The target was a HIT family protein from Caulobacteraceae.

Target sequence: MTHPTDCKICGMLHAAATEDVVLAGPHWAVVAMQDVPGMLMAFTRDHDRGVGFLSDGAAAELGPLINALSARLVATGAFERTSVIYLGDSNAHTHFMLLGRKPGDERVFDNAPLLARFAAKDRDRARAIVADLRDALGGTLAPAASA

Starting minibinder sequence: SEQIIRNLEENAAEIARLKRRLARLERERAEVLARTGDPNTPEAMRLKGEIIKTIIMIQETKFYYKEFAKAWARLQ

Co-folded model of the target and the binder:
Amino acid sequence: MTHPTDCKICGMLHAAATEDVVLAGPHWAVVAMQDVPGMLMAFTRDHDRGVGFLSDGAAAELGPLINALSARLVATGAFERTSVIYLGDSNAHTHFMLLGRKPGDERVFDNAPLLARFAAKDRDRARAIVADLRDALGGTLAPAASA
Amino acid sequence: SEQIIRNLEENAAEIARLKRRLARLERERAEVLARTGDPNTPEAMRLKGEIIKTIIMIQETKFYYKEFAKAWARLQ
Repeated sequence: MTHPTDCKICGMLHAAATEDVVLAGPHWAVVAMQDVPGMLMAFTRDHDRGVGFLSDGAAAELGPLINALSARLVATGAFERTSVIYLGDSNAHTHFMLLGRKPGDERVFDNAPLLARFAAKDRDRARAIVADLRDALGGTLAPAASA
Repeated sequence: SEQIIRNLEENAAEIARLKRRLARLERERAEVLARTGDPNTPEAMRLKGEIIKTIIMIQETKFYYKEFAKAWARLQ
């Protein structure tokens, strides 16, 4: 297993507080970001170089994972949909930001609304959402992969 | 521990760099708007996209910083 010492993503699961971890499977981990309710980072367990170069296991799980995370965020009743964001510009290790979108949020991203959304910290609520996701996904996500 | 401190310094420097980039992009967009009066020109729209991307990158880097700062605090 190769975890370059300078990759921020490789160390992320170890750095994260337990209360912020949604899941840590063999191919993917999901951690809440910055105490903002409904803001998550999903990343591959092994160091890799991005979408297009995923291991077979990570590739097989990507669609089901993103779909299940999004569905459970909406099921909380706090969000009507999610934004799924993949950049890879500064770190090739595969990671996605998932951002729950509240009713009334701007349809398109703009700087002031986005900054306000990122500044809306509520640790207790963010962790309550993590706990709900952990309970729902731990019980249903991986009974058997379809492939 | 030395690696965690190095990561914190690198993340702080990157946040500063990205904030300077953001300020430059906002000035460029303001200049285009002053010149054209139209926020929907291809020029203005491209700058908006770069601004949004830069804001997201700042958020990601702040997340890395916060998590490694918490990890460092646990080691003290």

All structures and binding changes described here were computed predictions, and none was measured at the bench.

Introduced into the starting design, N11A produced a large loss in predicted binding. N11, on the binder's first helix, had rested against target K8. Alanine may have been too short to keep that contact, but the mutant could not be placed reliably on the target, so the cause remained uncertain. The starting design stayed the running best.

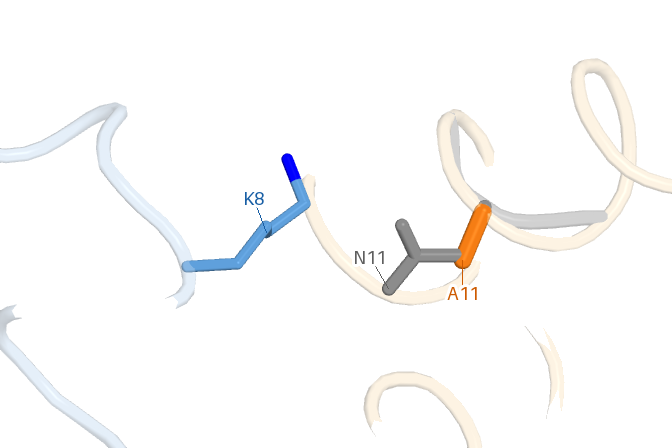
N11A overlaid on the earlier pose near target K8, with the old side chain in gray, the new one in orange and target residues in blue. Here and below, any dashes link polar atoms that lie close in one sampled model; a bond that most other predictions lack is treated as absent in the text.

The predicted effect of F63D with A71L was strongly detrimental, and neither was kept. Both sites lay on the binder's second helix, where F63 had nestled against target M12, M33, Q34 and M41, and A71 had made no consistent contact. No dependable binding mode emerged. Putting a charged carboxylate among methionines was the likelier problem, although the leucine could have contributed.

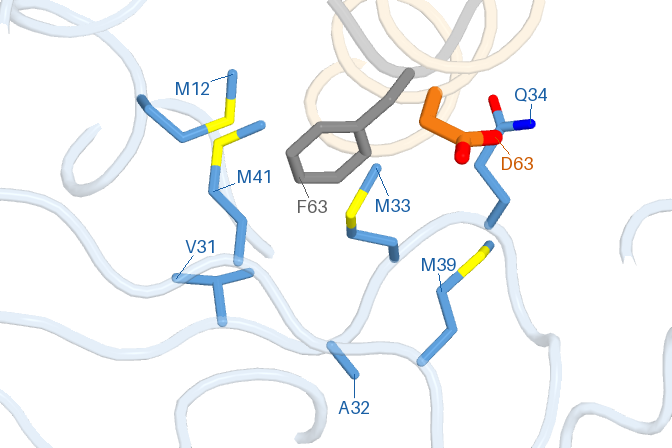
F63D overlaid on the earlier pose, with target M12, M33, Q34 and M41.

Modelled binding, given F68I, dropped sharply. F68, on the second helix, had lain against K8 and G11 of a target helix. Glycine leaves a shallow surface that a flat ring can cover, and branched isoleucine perhaps fitted it poorly despite being hydrophobic. The mutant's position on the target was unresolved, and F68 was retained.

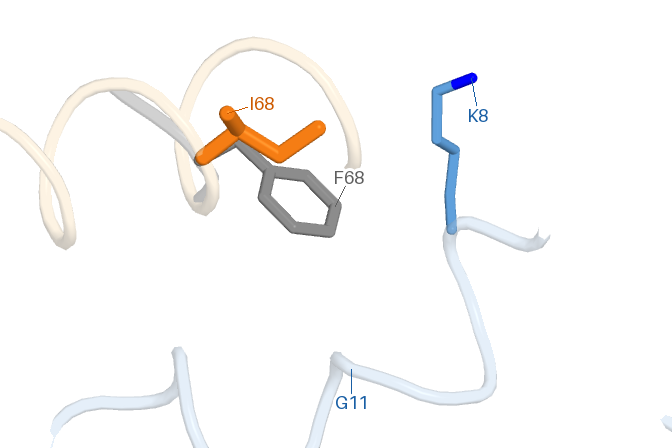
F68I beside target K8 and G11.

For N7F together with Q59A, the prediction was favorable. On the first helix, N7 had touched only target K8, whereas phenylalanine spread across D6, C7 and K8. On the second, Q59 had hydrogen-bonded to target Q34 and leaned on M39 and F118, while alanine kept only F118. Elsewhere, binder F63 reached target V31 and binder M57 left target D89. Broader coverage at 7 or less bulk at 59 could have explained the gain, but the two were not separated. This mutant became the running best.

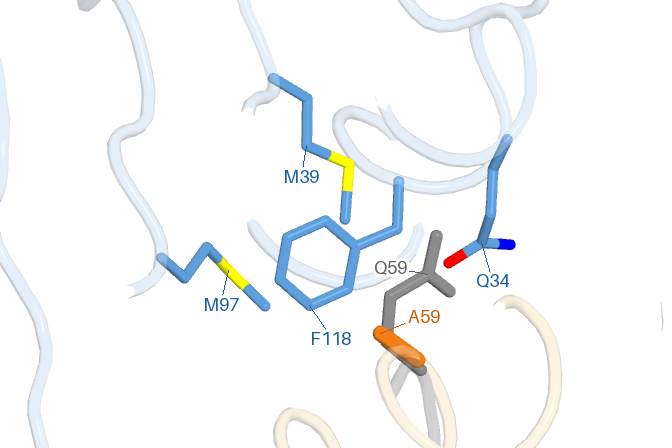
Q59A with target Q34, M39, M97 and F118.

With E60T in place, the binder was expected to hold the target far more loosely. In the running best, E60 on the second helix had hydrogen-bonded to H95 on a target strand. Threonine, shorter and uncharged, probably could not replace that interaction, though there was no trustworthy complex to inspect. The mutation was discarded.

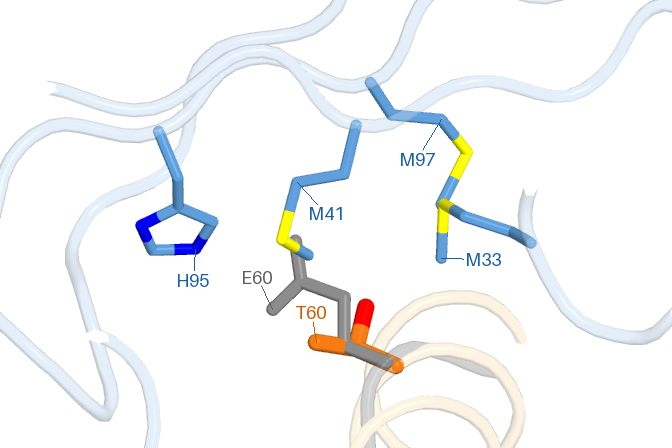
E60T overlaid on the earlier pose, with target M33, M41, H95 and M97.

Introduced into the running best, K62M produced essentially no net change in predicted binding. Lysine and methionine alike only grazed target Q34 from the second helix, suggesting that the charge here mattered little. A packing contact between binder K53 and target L87 disappeared without evident cost. K62M was not carried forward.

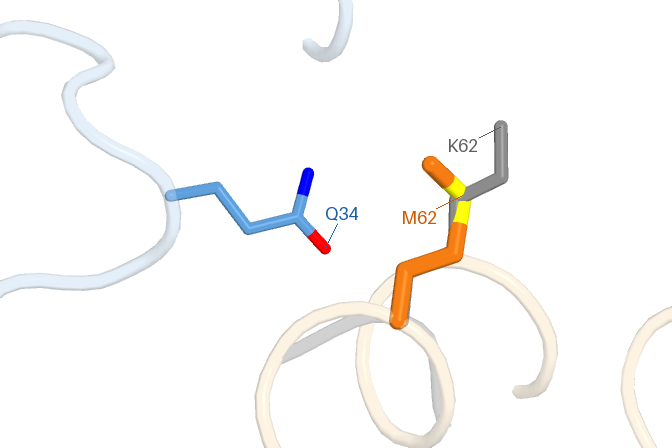
K62M next to target Q34.

The computed effect of E67Q on binding was favorable. E67, on the second helix, had packed against target M12 but held its negative charge close to target D20. Glutamine kept the M12 contact and formed hydrogen bonds to D20 and the backbone of target A17. Binder K70 also gained a salt bridge to target E19, and binder I56 a contact with target L114. An amide of nearly the same shape had apparently turned repulsion into attraction. E67Q joined N7F and Q59A in the running best.

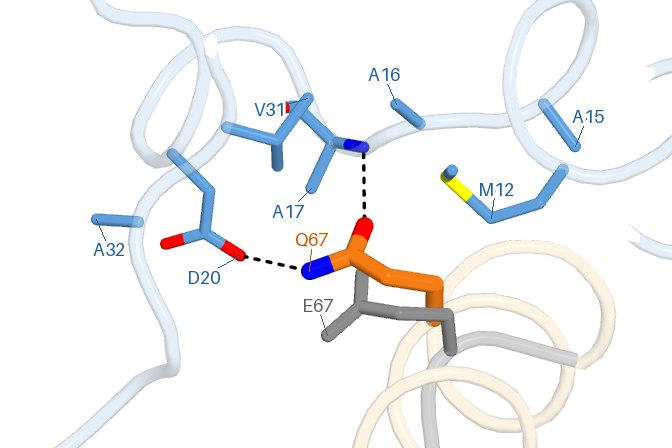
E67Q with target M12, A17, D20 and their neighbors.

Predicted binding, given E26M and F68M, dropped. Position 26, on the first helix, stayed marginal, brushing target N111 as glutamate and L115 as methionine. F68 had covered target K8, G11 and M12, but M68 touched A15 instead. Binder Q3 also lost its hydrogen bond to the backbone of target T5, and binder F7 slipped off target D6 and C7. Loss of the ring seemed the more plausible cause, in line with F68I, though E26M was not tested alone. Both were set aside.

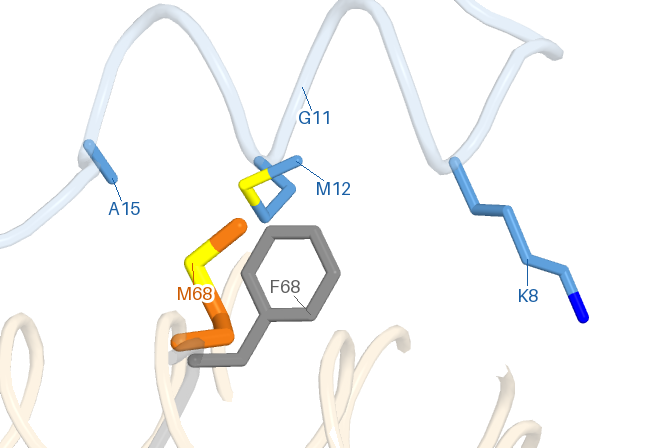
F68M with target K8, G11, M12 and A15.

For I56R combined with E60V, the prediction was highly unfavorable, and no credible bound arrangement was found. I56, on the second helix, had sat in a hydrophobic patch of target I85, L87, L114 and F118, an unpromising place to bury arginine. E60 had contacted target M41 and hydrogen-bonded to H95, a bond that valine's side chain cannot make. Either mutation might have been enough to cause the loss, and the running best was unchanged.

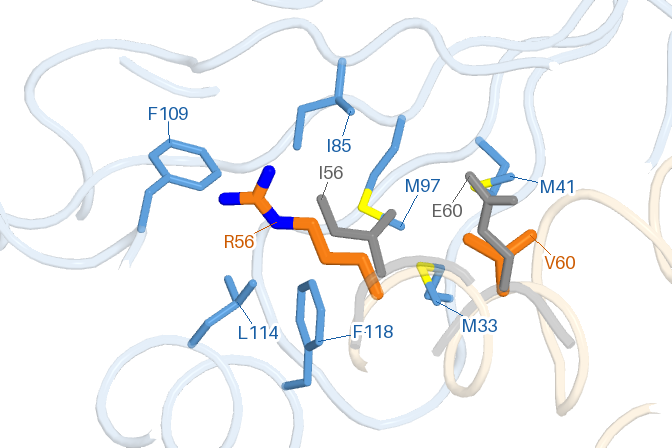
I56R and E60V overlaid on the earlier pose, with target M41, I85, L114 and F118 among the surrounding residues.

Carrying N11D and E60N, the binder was predicted to bind much more loosely. N11 had hydrogen-bonded to target K8, and D11 packed against it and formed a salt bridge. N60, however, only skimmed target M33, Q34, M41, H95 and M97, without glutamate's bond to H95. Binder F63 and Y64 both lost target F43, while new contacts included a salt bridge from binder K66 to target D35. Shortening residue 60 was the stronger suspect, given E60T, but N11D could not be cleared. Neither was kept.

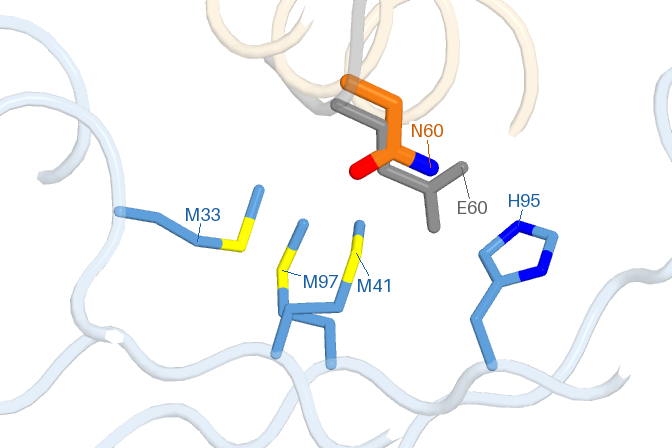
E60N with target M33, M41, H95 and M97.

Introduced into the running best, F68K produced a large loss in modelled binding and left the binder's placement uncertain. Lysine removed the ring that had covered target K8, G11 and M12, and presumably brought a positive charge close to K8. Together with the isoleucine and methionine mutants, this pointed to a need for a broad, flat side chain. F68 stayed.

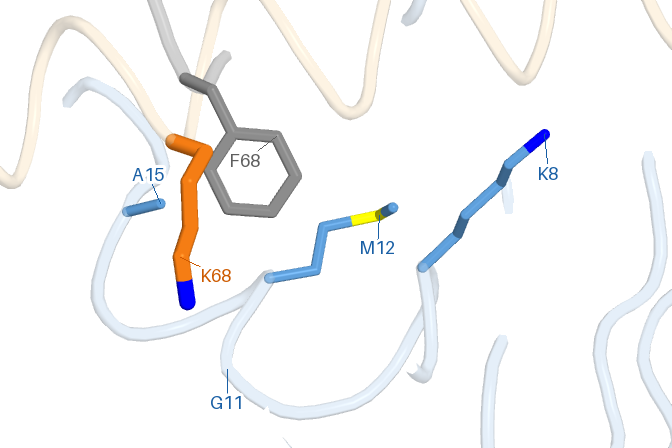
F68K with target K8, G11, M12 and A15.

The predicted effect of F7A plus Q67E was severely detrimental. Alanine made no lasting contact where F7 had covered target D6, C7 and K8. Glutamate still touched target M12, but lost the hydrogen bonds to A17 and D20 and again placed like charges together. Binder Q3 and N11 lost their hydrogen bonds to the target too. Undoing E67Q probably accounted for part of the loss, while the share due to F7A was unknown. The pair was dropped.

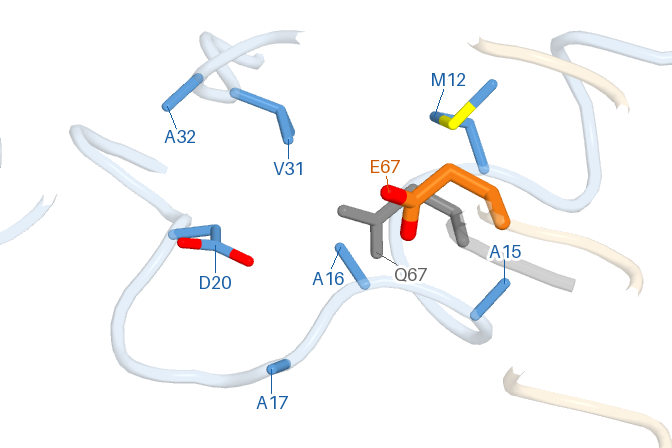
Q67E with target M12, A17, D20 and their neighbors.

Computed binding, given A59G and E60M, fell steeply, with no convincing complex. Glycine removed the methyl group that had touched target F118 and may have destabilized the second helix. Methionine had the length to reach target M41 but lacked a carboxylate to pair with H95. The two effects could not be disentangled, although the result agreed with the other replacements of E60. The running best stood.

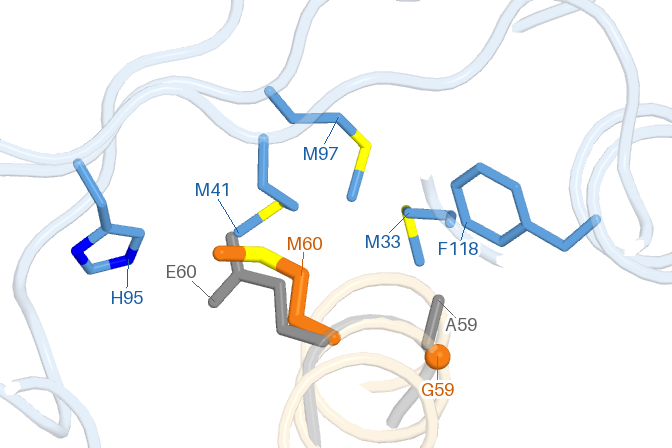
A59G and E60M overlaid on the earlier pose, with target M33, M41, H95, M97 and F118.

For F7N alongside N11L, the prediction was little or no effect. N7 kept only target K8 from the phenylalanine's footprint, and L11 packed against K8 in place of hydrogen-bonding to it. Binder E10 gained a salt bridge to that lysine, while binder Y64 lost touch with it and binder Q3 lost its bond to target T5. The gains and losses may have cancelled, or the ring at 7 may have contributed little. These mutations were not carried forward.

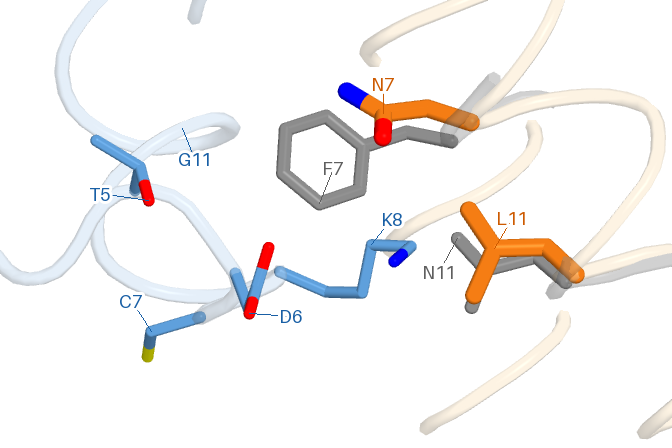
F7N and N11L beside target T5, D6, C7, K8 and G11.

With Q3F in place, the binder was expected to bind about as before. Near the start of the first helix, a hydrogen bond to the backbone of target T5 gave way to packing against target T5, G11 and H14. Binder F7 shifted from target D6 to T5, and binder I56 lost target F118, among other adjustments. The added packing seemed only to offset what was given up, and Q3 was retained.

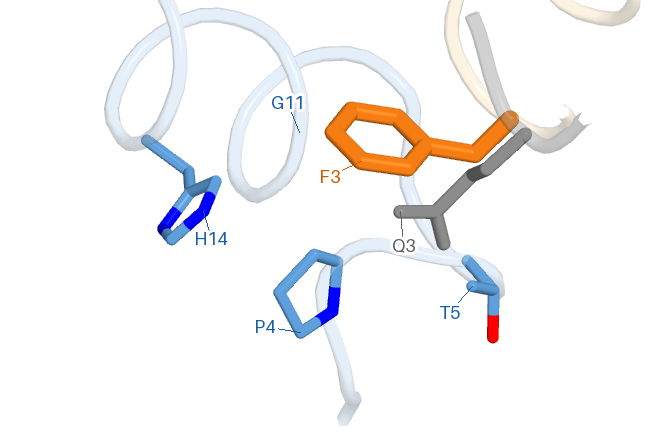
Q3F with target P4, T5, G11 and H14.

Introduced into the running best, F7H produced no appreciable change in predicted binding. Histidine kept the contact with target K8 but not with D6 or C7, and binder I56 lost target L114. The phenylalanine's wider footprint therefore appeared dispensable, hinting that Q59A had mattered in the earlier paired gain without proving it. F7H was not adopted.

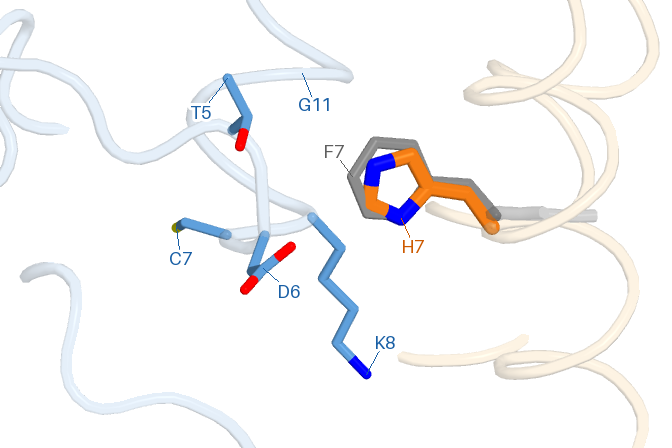
F7H beside target T5, D6, C7, K8 and G11.

The best design overall carried N7F, Q59A and E67Q. Its modelled interface was well defined, and it was predicted to bind far better than the starting design.

Final sequence: SEQIIRFLEENAAEIARLKRRLARLERERAEVLARTGDPNTPEAMRLKGEIIKTIIMIAETKFYYKQFAKAWARLQ

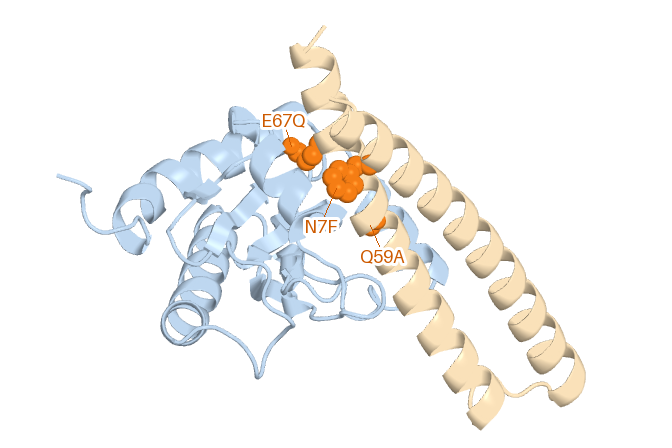
The final complex, with the target in pale blue, the binder in pale orange and side chains that differ from the start as orange spheres.

The predictions favored a binder whose second helix carried most of the interface. Aliphatic I52, I55 and I56 covered the target surface around F109, L114 and F118, with a small alanine at 59 beside them. Aromatic F63 and Y64 lay against target M12 and F43, and F68 covered target K8, G11 and M12. Of these, F68 had the most direct support, while I52, I55 and Y64 were never mutated.

Among the polar positions, the predictions favored glutamate at 60 to reach target H95 and neutral glutamine at 67 to bond with target A17 and D20. Binder lysines 48, 53 and 70 supplied untested salt bridges to the target's acidic residues. Positions 3, 7 and 62 tolerated some substitution, and position 11 seemed to need more than alanine to engage target K8.

The clearest things to avoid, by these predictions, were a negative charge at 67, replacement of E60 and loss of the ring at 68. Charged side chains at 56 or 63 and glycine at 59 also looked risky, although each had been tried only alongside another mutation.